Interviewer: The target is acyl dehydratase: MADDDPSSEVGGGRHPGMPVATVGDAAEASLRVTESTIDEFAALSGDENPIHLDESYAAETTFGGRVAHGMIAASVLSAAVAKLPGDIVYRAQDLSFERPVRPGDEVRATAEVVEELSGDRLRAETTARVDEAAVVTGGATVLSLPHGDGAADVQ

The starting antibody Fv is: VH: QVQLVQSGAEVKKPGSSVKVSCKASGGTFINYYLHWVRQAPGQGLEWMGGINPIFDLPDYNQRFKGRVTITADESTSTAYMELSSLRSEDTAVYYCARQEYDGLRPLGIIYWGQGTLVTVSS VL: DIVMTQTPLSLSVTPGQPASISCRSSQSLVNKQGRNSLHWYLQKPGQSPQLLIYFVSNRASGVPDRFSGSGSGTDFTLKISRVEAEDVGVYYCMQRYSSPATFGQGTKLEIK

Co-folded model of the target and the binder:
Amino acid sequence: MADDDPSSEVGGGRHPGMPVATVGDAAEASLRVTESTIDEFAALSGDENPIHLDESYAAETTFGGRVAHGMIAASVLSAAVAKLPGDIVYRAQDLSFERPVRPGDEVRATAEVVEELSGDRLRAETTARVDEAAVVTGGATVLSLPHGDGAADVQ
Amino acid sequence: QVQLVQSGAEVKKPGSSVKVSCKASGGTFINYYLHWVRQAPGQGLEWMGGINPIFDLPDYNQRFKGRVTITADESTSTAYMELSSLRSEDTAVYYCARQEYDGLRPLGIIYWGQGTLVTVSS
Amino acid sequence: DIVMTQTPLSLSVTPGQPASISCRSSQSLVNKQGRNSLHWYLQKPGQSPQLLIYFVSNRASGVPDRFSGSGSGTDFTLKISRVEAEDVGVYYCMQRYSSPATFGQGTKLEIK
Repeated sequence: MADDDPSSEVGGGRHPGMPVATVGDAAEASLRVTESTIDEFAALSGDENPIHLDESYAAETTFGGRVAHGMIAASVLSAAVAKLPGDIVYRAQDLSFERPVRPGDEVRATAEVVEELSGDRLRAETTARVDEAAVVTGGATVLSLPHGDGAADVQ
Repeated sequence: QVQLVQSGAEVKKPGSSVKVSCKASGGTFINYYLHWVRQAPGQGLEWMGGINPIFDLPDYNQRFKGRVTITADESTSTAYMELSSLRSEDTAVYYCARQEYDGLRPLGIIYWGQGTLVTVSS
Repeated sequence: DIVMTQTPLSLSVTPGQPASISCRSSQSLVNKQGRNSLHWYLQKPGQSPQLLIYFVSNRASGVPDRFSGSGSGTDFTLKISRVEAEDVGVYYCMQRYSSPATFGQGTKLEIK
């Protein structure tokens, strides 16, 4: 007994709450993390922990040198998610920080829609890597809304 | 409680390579910065480089001009230092050593391996 | 590279007398947090180095209180208030302010 909704076949429009992105859609983004990147993020966020900013201080830590804020790599996940089809609205993000990121690393993020959730939400698996190693893993819960061509109107 | 056990002494010809291992027992290997330090006979200590195994990205003393390669294997709690294009001046005792911490506060280099004598002779 | 210069390179001390070792760096070792990245090691005959003092003045666990460190910037001192027979060996200062880490030449302490 398939749900038969002939109104969903009208060209150019979608029902409110139908996601534009579907399971299997994927997107990517990358960022080369530099010392300047880290300095700018510290200024933006107010996170001035010396393990990120003071090379001599950081050298004495377990890292042996400056490390990027974990949230810098996580922010690249947001860039990847934003490239999924539709107007993306973030509802939730879980994150696990697996490995630190150093100045000079290129962070490559992928987002893949893996599940449709209730309320027209989608779950995307999100992973950031440096070379082959995952540095941040997690999942995003998003809405994927249509781009309206004159379209501020909602019912 | 923590021990760093290094591979045995080696005798090498000029132009060859040597790979010294350093195995940690007791405690977590992955969260500690490891140093490699050498000492030529009758001479002082010379820092060669180090690694945080989490990064798998070593730092090198540029004096060695790319002849040194430092790696770590998290699954076996073993670090390696390879020195290539050996010269008679590379005859030395090679130490691995672990940086220690109290929480985030560094405490200096406390655990040293027993040293590995590498002799380079023609 | 930061050059670490120790004086004297050798010293002979009567048991029970004080000893003092100087370490001078070619540039300031003060990080942005106000800490000096200067450490002291002792290598006893036939042994691996052992940590004595970290960040200028902090004694490592098990190091007797007759060892003390002081200094700031480019000038640092290790003092032994009463030298004992077990104190023989070579003393090294070390900086970890910048890569590469570097050691002083060493100061050999002997009893006599």

Designer: All structures and binding outcomes here are computed predictions, and none is measured in an experiment.

Interviewer: Numbering each chain sequentially, the first round is VL S99N. What happens?

Designer: VL S99 has no stable contact with the target. Predicted binding is improved, and this becomes the running best. The asparagine makes no lasting contact either. Elsewhere, VH D59 gains a salt bridge to target R102, while VH L57 loses its backbone hydrogen bond to it, so the benefit may be indirect.

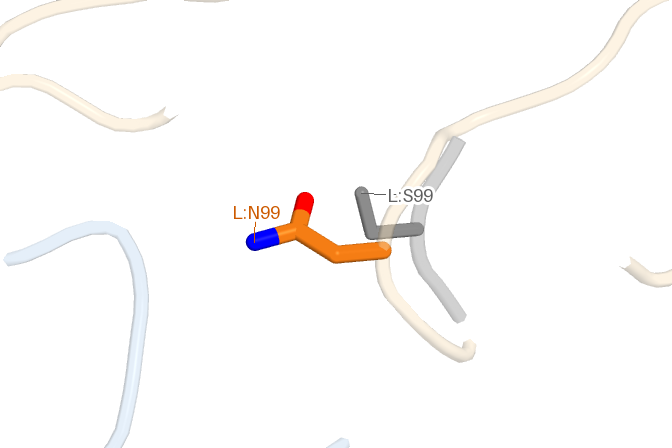
VL S99N, with the old side chain gray and the new one orange; target residues, blue in close-ups, are too distant to appear. Dashes in these pictures mark polar contacts in a single prediction; some don't hold up in repeat predictions, and the text doesn't count them.

Interviewer: What about VH N31Y?

Designer: VH N31 rests against target T62 and hydrogen-bonds to it. Predicted binding is sharply reduced, so asparagine stays. Tyrosine offers only a backbone hydrogen bond to that threonine, suggesting that a small polar side chain fits better.

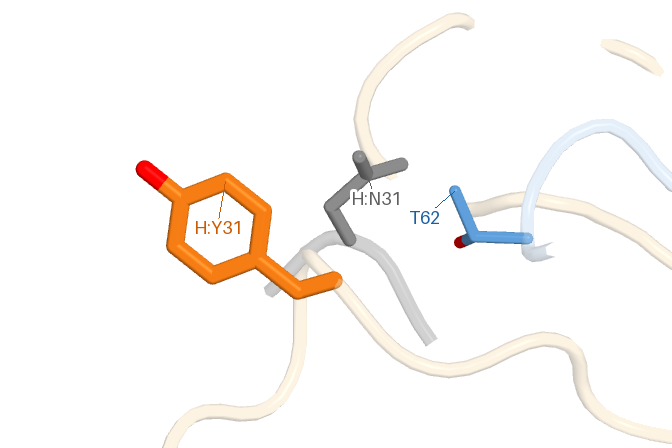
VH N31Y beside target T62.

Interviewer: And VH I54E with VH L57F?

Designer: VH I54 has no regular partner, while VH L57 lies against target P100 and R102. The pair improves predicted binding and is carried forward. Phenylalanine keeps leucine's partners, and glutamate finds none. Hydrogen bonds form from the VH P58 backbone to target R102 and from VH Q99 to target E60, though VH Y101 loses one to target T62. The new bonds may explain the gain, but neither substitution can be credited alone.

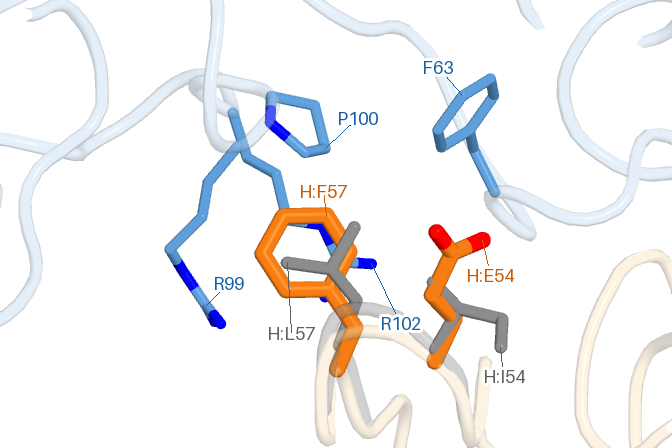
VH L57F and I54E, with target F63, R99, P100 and R102.

Interviewer: How do VL Y97R and N99S fare?

Designer: VL Y97 contacts target S56 and bonds to it through its backbone; VL N99 grazes target G64. There is a large reduction in predicted binding, and both are dropped. Arginine keeps the contact without the hydrogen bond, and serine has no stable partner. VH Q99 also loses its bond to target E60. New bonds elsewhere apparently cannot compensate, and undoing the earlier substitution may contribute.

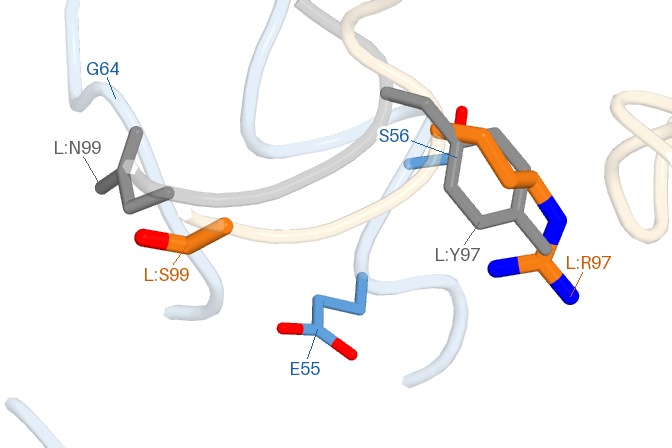
VL Y97R and N99S, with target E55, S56 and G64.

Interviewer: Next come VH Y101Q, VL Q33R and VL R96V. What do the old residues touch?

Designer: VH Y101 lies along target E60, T61 and T62, bonding to the backbone of the first two. VL Q33 meets target P50 and Y57 and hydrogen-bonds to D54. VL R96 bonds to the target A59 backbone and leans on E60. Predicted binding is greatly reduced, so the running best stands. The complex cannot be modelled reliably, leaving no new contacts to interpret. Replacing three well-connected residues together probably removes too much support.

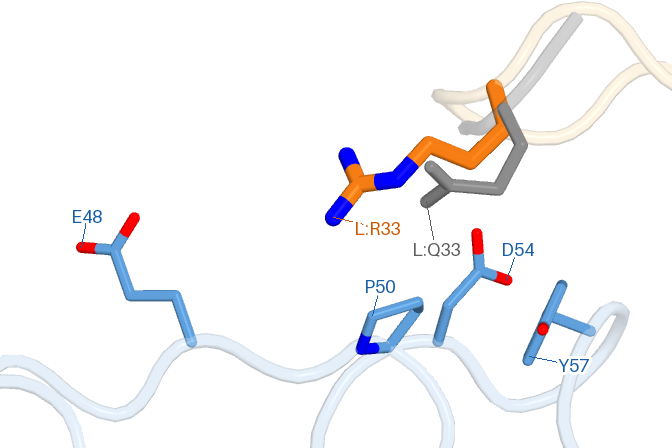
VL Q33R, with target E48, P50, D54 and Y57.

Interviewer: What of VH L34D, VH F57L and VL R35Q?

Designer: VH L34 makes no consistent target contact, VH F57 sits against target P100 and R102, and VL R35 brushes target Y57. Predicted binding is improved, and all three enter the running best. Their own contacts stay the same. However, VH N52 and the VH Y32 backbone gain hydrogen bonds to target T62, and VH L104 settles against target I51, while some packing on target T62 and F63 is lost. The loops may be adjusting, though the responsible substitution is unclear.

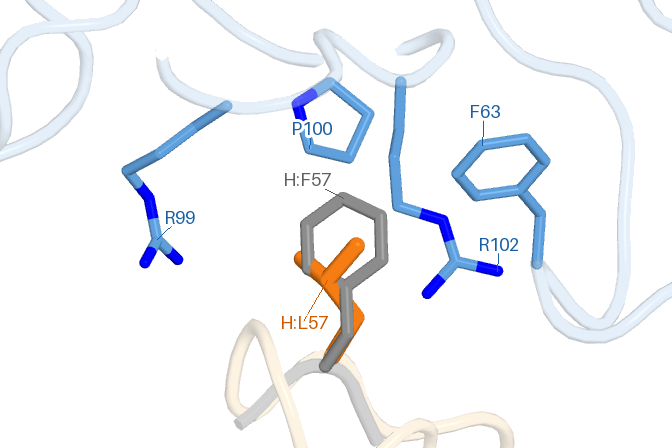
VH F57L, with target F63, R99, P100 and R102.

Interviewer: What follows from VH N52G with VL Y97D?

Designer: VH N52 hydrogen-bonds to both the backbone and side chain of target T62, and VL Y97 has its contact and backbone bond with target S56. This round strongly reduces predicted binding and is discarded. Aspartate still touches and bonds to target S56, but glycine hardly reaches T62, and the recent VH Y32 and L104 contacts vanish. Losing the asparagine's amide plausibly loosens that network, although the aspartate may share the blame.

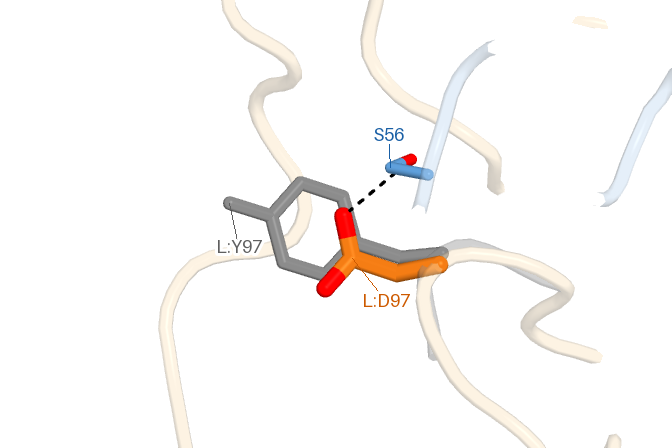
VL Y97D beside target S56.

Interviewer: And VH Y33P, VH F55N and VL K32R together?

Designer: VH Y33 covers target G64. VH F55 lies against target R99 and P100, and VL K32 against target D54, each adding a backbone hydrogen bond. Predicted binding is heavily reduced, and none is kept. No dependable binding arrangement emerges, so I can only suspect the loss of two aromatic surfaces, or proline's constraint on the backbone.

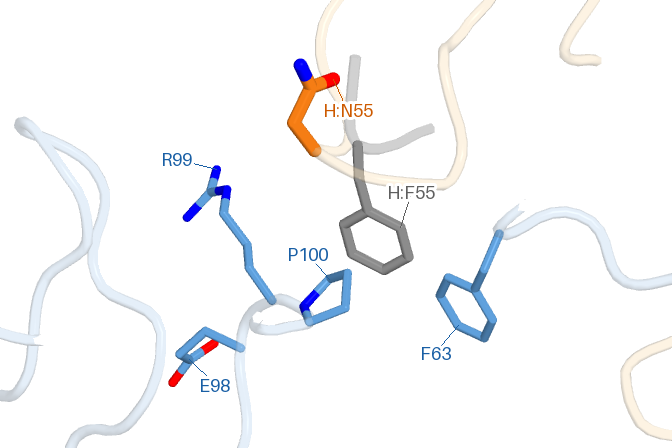
VH F55N, with target F63, E98, R99 and P100.

Interviewer: How about VH Y32Q and VL R96K?

Designer: The VH Y32 backbone bonds to target T62, while VL R96 bonds to the target A59 backbone and touches E60. Predicted binding is essentially unchanged, so the running best stays. All those contacts survive, probably because the backbone bond does not need tyrosine, and lysine, like arginine, is a long, positive hydrogen-bond donor.

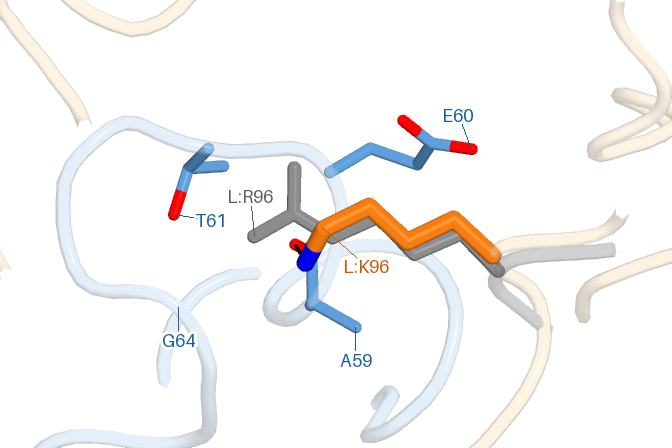
VL R96K, with target A59, E60, T61 and G64.

Interviewer: What does VH D56E do alongside VL K32R?

Designer: VH D56 has no settled partner, and VL K32 holds target D54 by packing and a backbone bond. They leave predicted binding about the same and are not adopted. Glutamate stays unengaged and arginine preserves both contacts, though two hydrogen bonds disappear elsewhere. This suggests that the VH substitutions drove the loss when VL K32R appeared before.

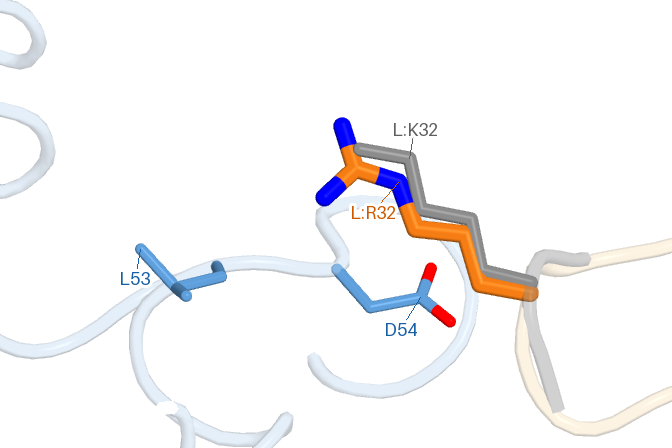
VL K32R, with target L53 and D54.

Interviewer: And VH L57Y with VH P106N?

Designer: VH L57 rests on target P100 and R102, and VH P106 skims target E60. Predicted binding holds roughly level, and neither is retained. Tyrosine keeps the same partners. Asparagine gains a hydrogen bond to target E60 while VH Y101 loses one to that residue's backbone, perhaps an even trade.

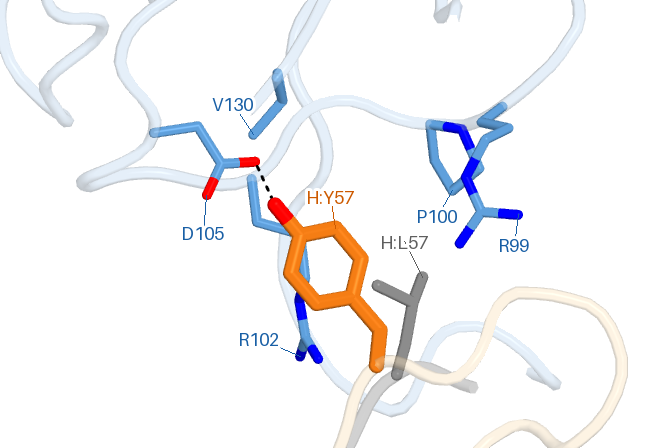
VH L57Y, with target R99, P100, R102, D105 and V130.

Interviewer: What happens with VH G103R and VL Y97F?

Designer: VH G103 only just reaches target T62, and VL Y97 engages target S56. Predicted binding is effectively unchanged, as is the running best. Arginine remains marginal, while nearby hydrogen bonds give way to packing. Phenylalanine keeps both the contact and the backbone bond with target S56, so the tyrosine hydroxyl looks dispensable.

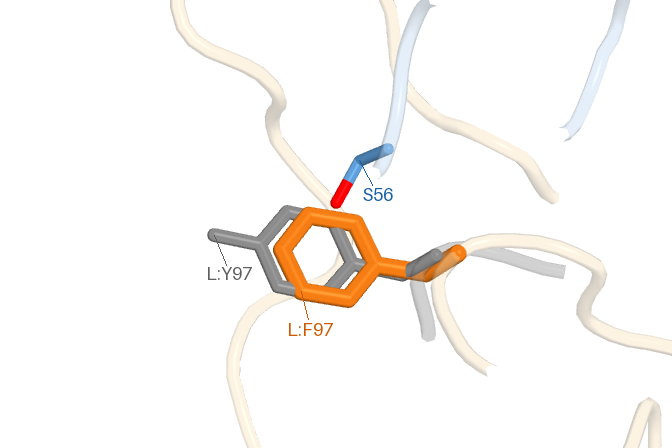
VL Y97F beside target S56.

Interviewer: How does VH Y101K with VL S37K turn out?

Designer: VH Y101 bonds to the backbone of target E60 and T61 and lies over T61 and T62. VL S37 touches and hydrogen-bonds to target E60. Predicted binding is reduced by a wide margin, so both are set aside. VL K37 gains a salt bridge to target E60 and a bond to the S56 backbone, but VH K101 merely grazes target T62, and VH L104 leaves target I51. Losing the ring may outweigh the new charge pair, or the longer VL side chain may crowd the site.

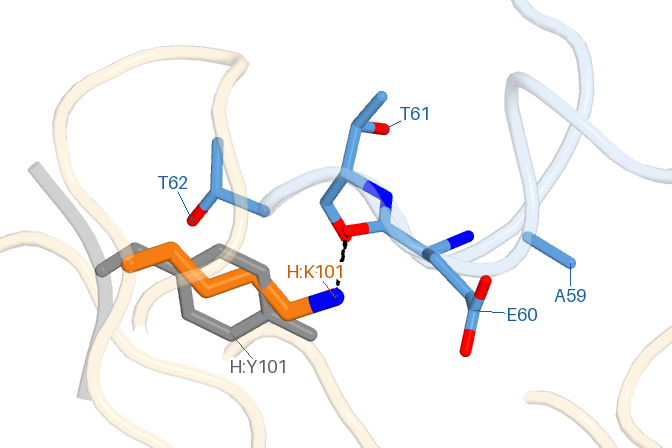
VH Y101K, with target A59, E60, T61 and T62.

Interviewer: What about VH Y33R, VL Q33H and VL R96Y?

Designer: VH Y33 contacts target G64; VL Q33 meets target P50, Y57 and D54; and VL R96 engages target A59 and E60. Predicted binding is reduced, and the running best remains. Both new VL rings pack against the target but lack the hydrogen bonds to its D54 and A59. VH R33 bonds to the target T62 backbone, yet brings positive charge near target R102, whose salt bridge with VH D59 disappears. Repulsion and lost bonds could both contribute.

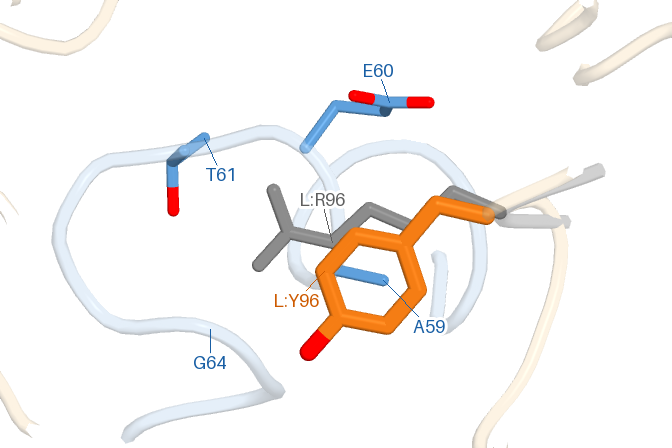
VL R96Y, with target A59, E60, T61 and G64.

Interviewer: Which design is best overall?

Designer: The one from round six, with predicted binding greatly improved over the start. It carries VH L34D, VH I54E, VL R35Q and VL S99N, with VH position 57 back at leucine. None of the four makes substantial target contact, so their effects are presumably indirect.

Its sequence is: VH: QVQLVQSGAEVKKPGSSVKVSCKASGGTFINYYDHWVRQAPGQGLEWMGGINPEFDLPDYNQRFKGRVTITADESTSTAYMELSSLRSEDTAVYYCARQEYDGLRPLGIIYWGQGTLVTVSS VL: DIVMTQTPLSLSVTPGQPASISCRSSQSLVNKQGQNSLHWYLQKPGQSPQLLIYFVSNRASGVPDRFSGSGSGTDFTLKISRVEAEDVGVYYCMQRYSNPATFGQGTKLEIK

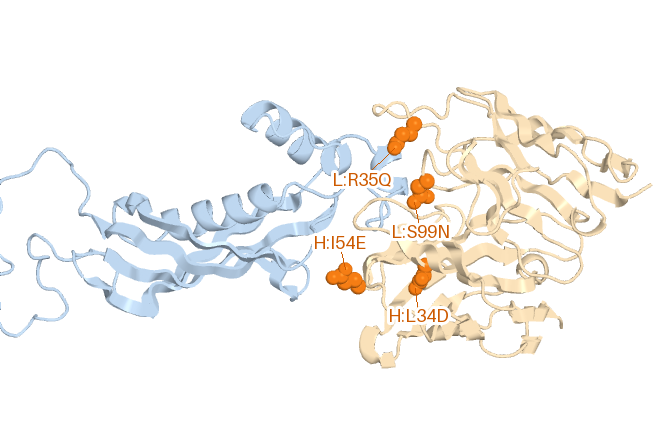
The final complex, with the target pale blue, the binder pale orange and side chains that differ from the start as orange spheres.

Interviewer: What does this target want from a binder?

Designer: Around target E60 to T62, the predictions favor a ring that can hydrogen-bond at VH Y101, small amides at VH N31 and N52, and polar partners at VL S37 and H39. They favor a long positive donor, arginine or lysine, at VL 96, tyrosine or phenylalanine at VL 97, and glutamine at VL 33 for target D54. VH Y33, F55 and L104 supply aromatic or hydrophobic packing, while VH 57 appears to accept leucine or a ring. Acidic VH D59 complements target R102.

They disfavor positive charge near target R102, a bulky ring at VH 31, and exchanging the aromatics at VH 33, 55 and 101 or VL 97 for nonaromatic residues. Most of these preferences come from combined substitutions, so each position's share remains an inference.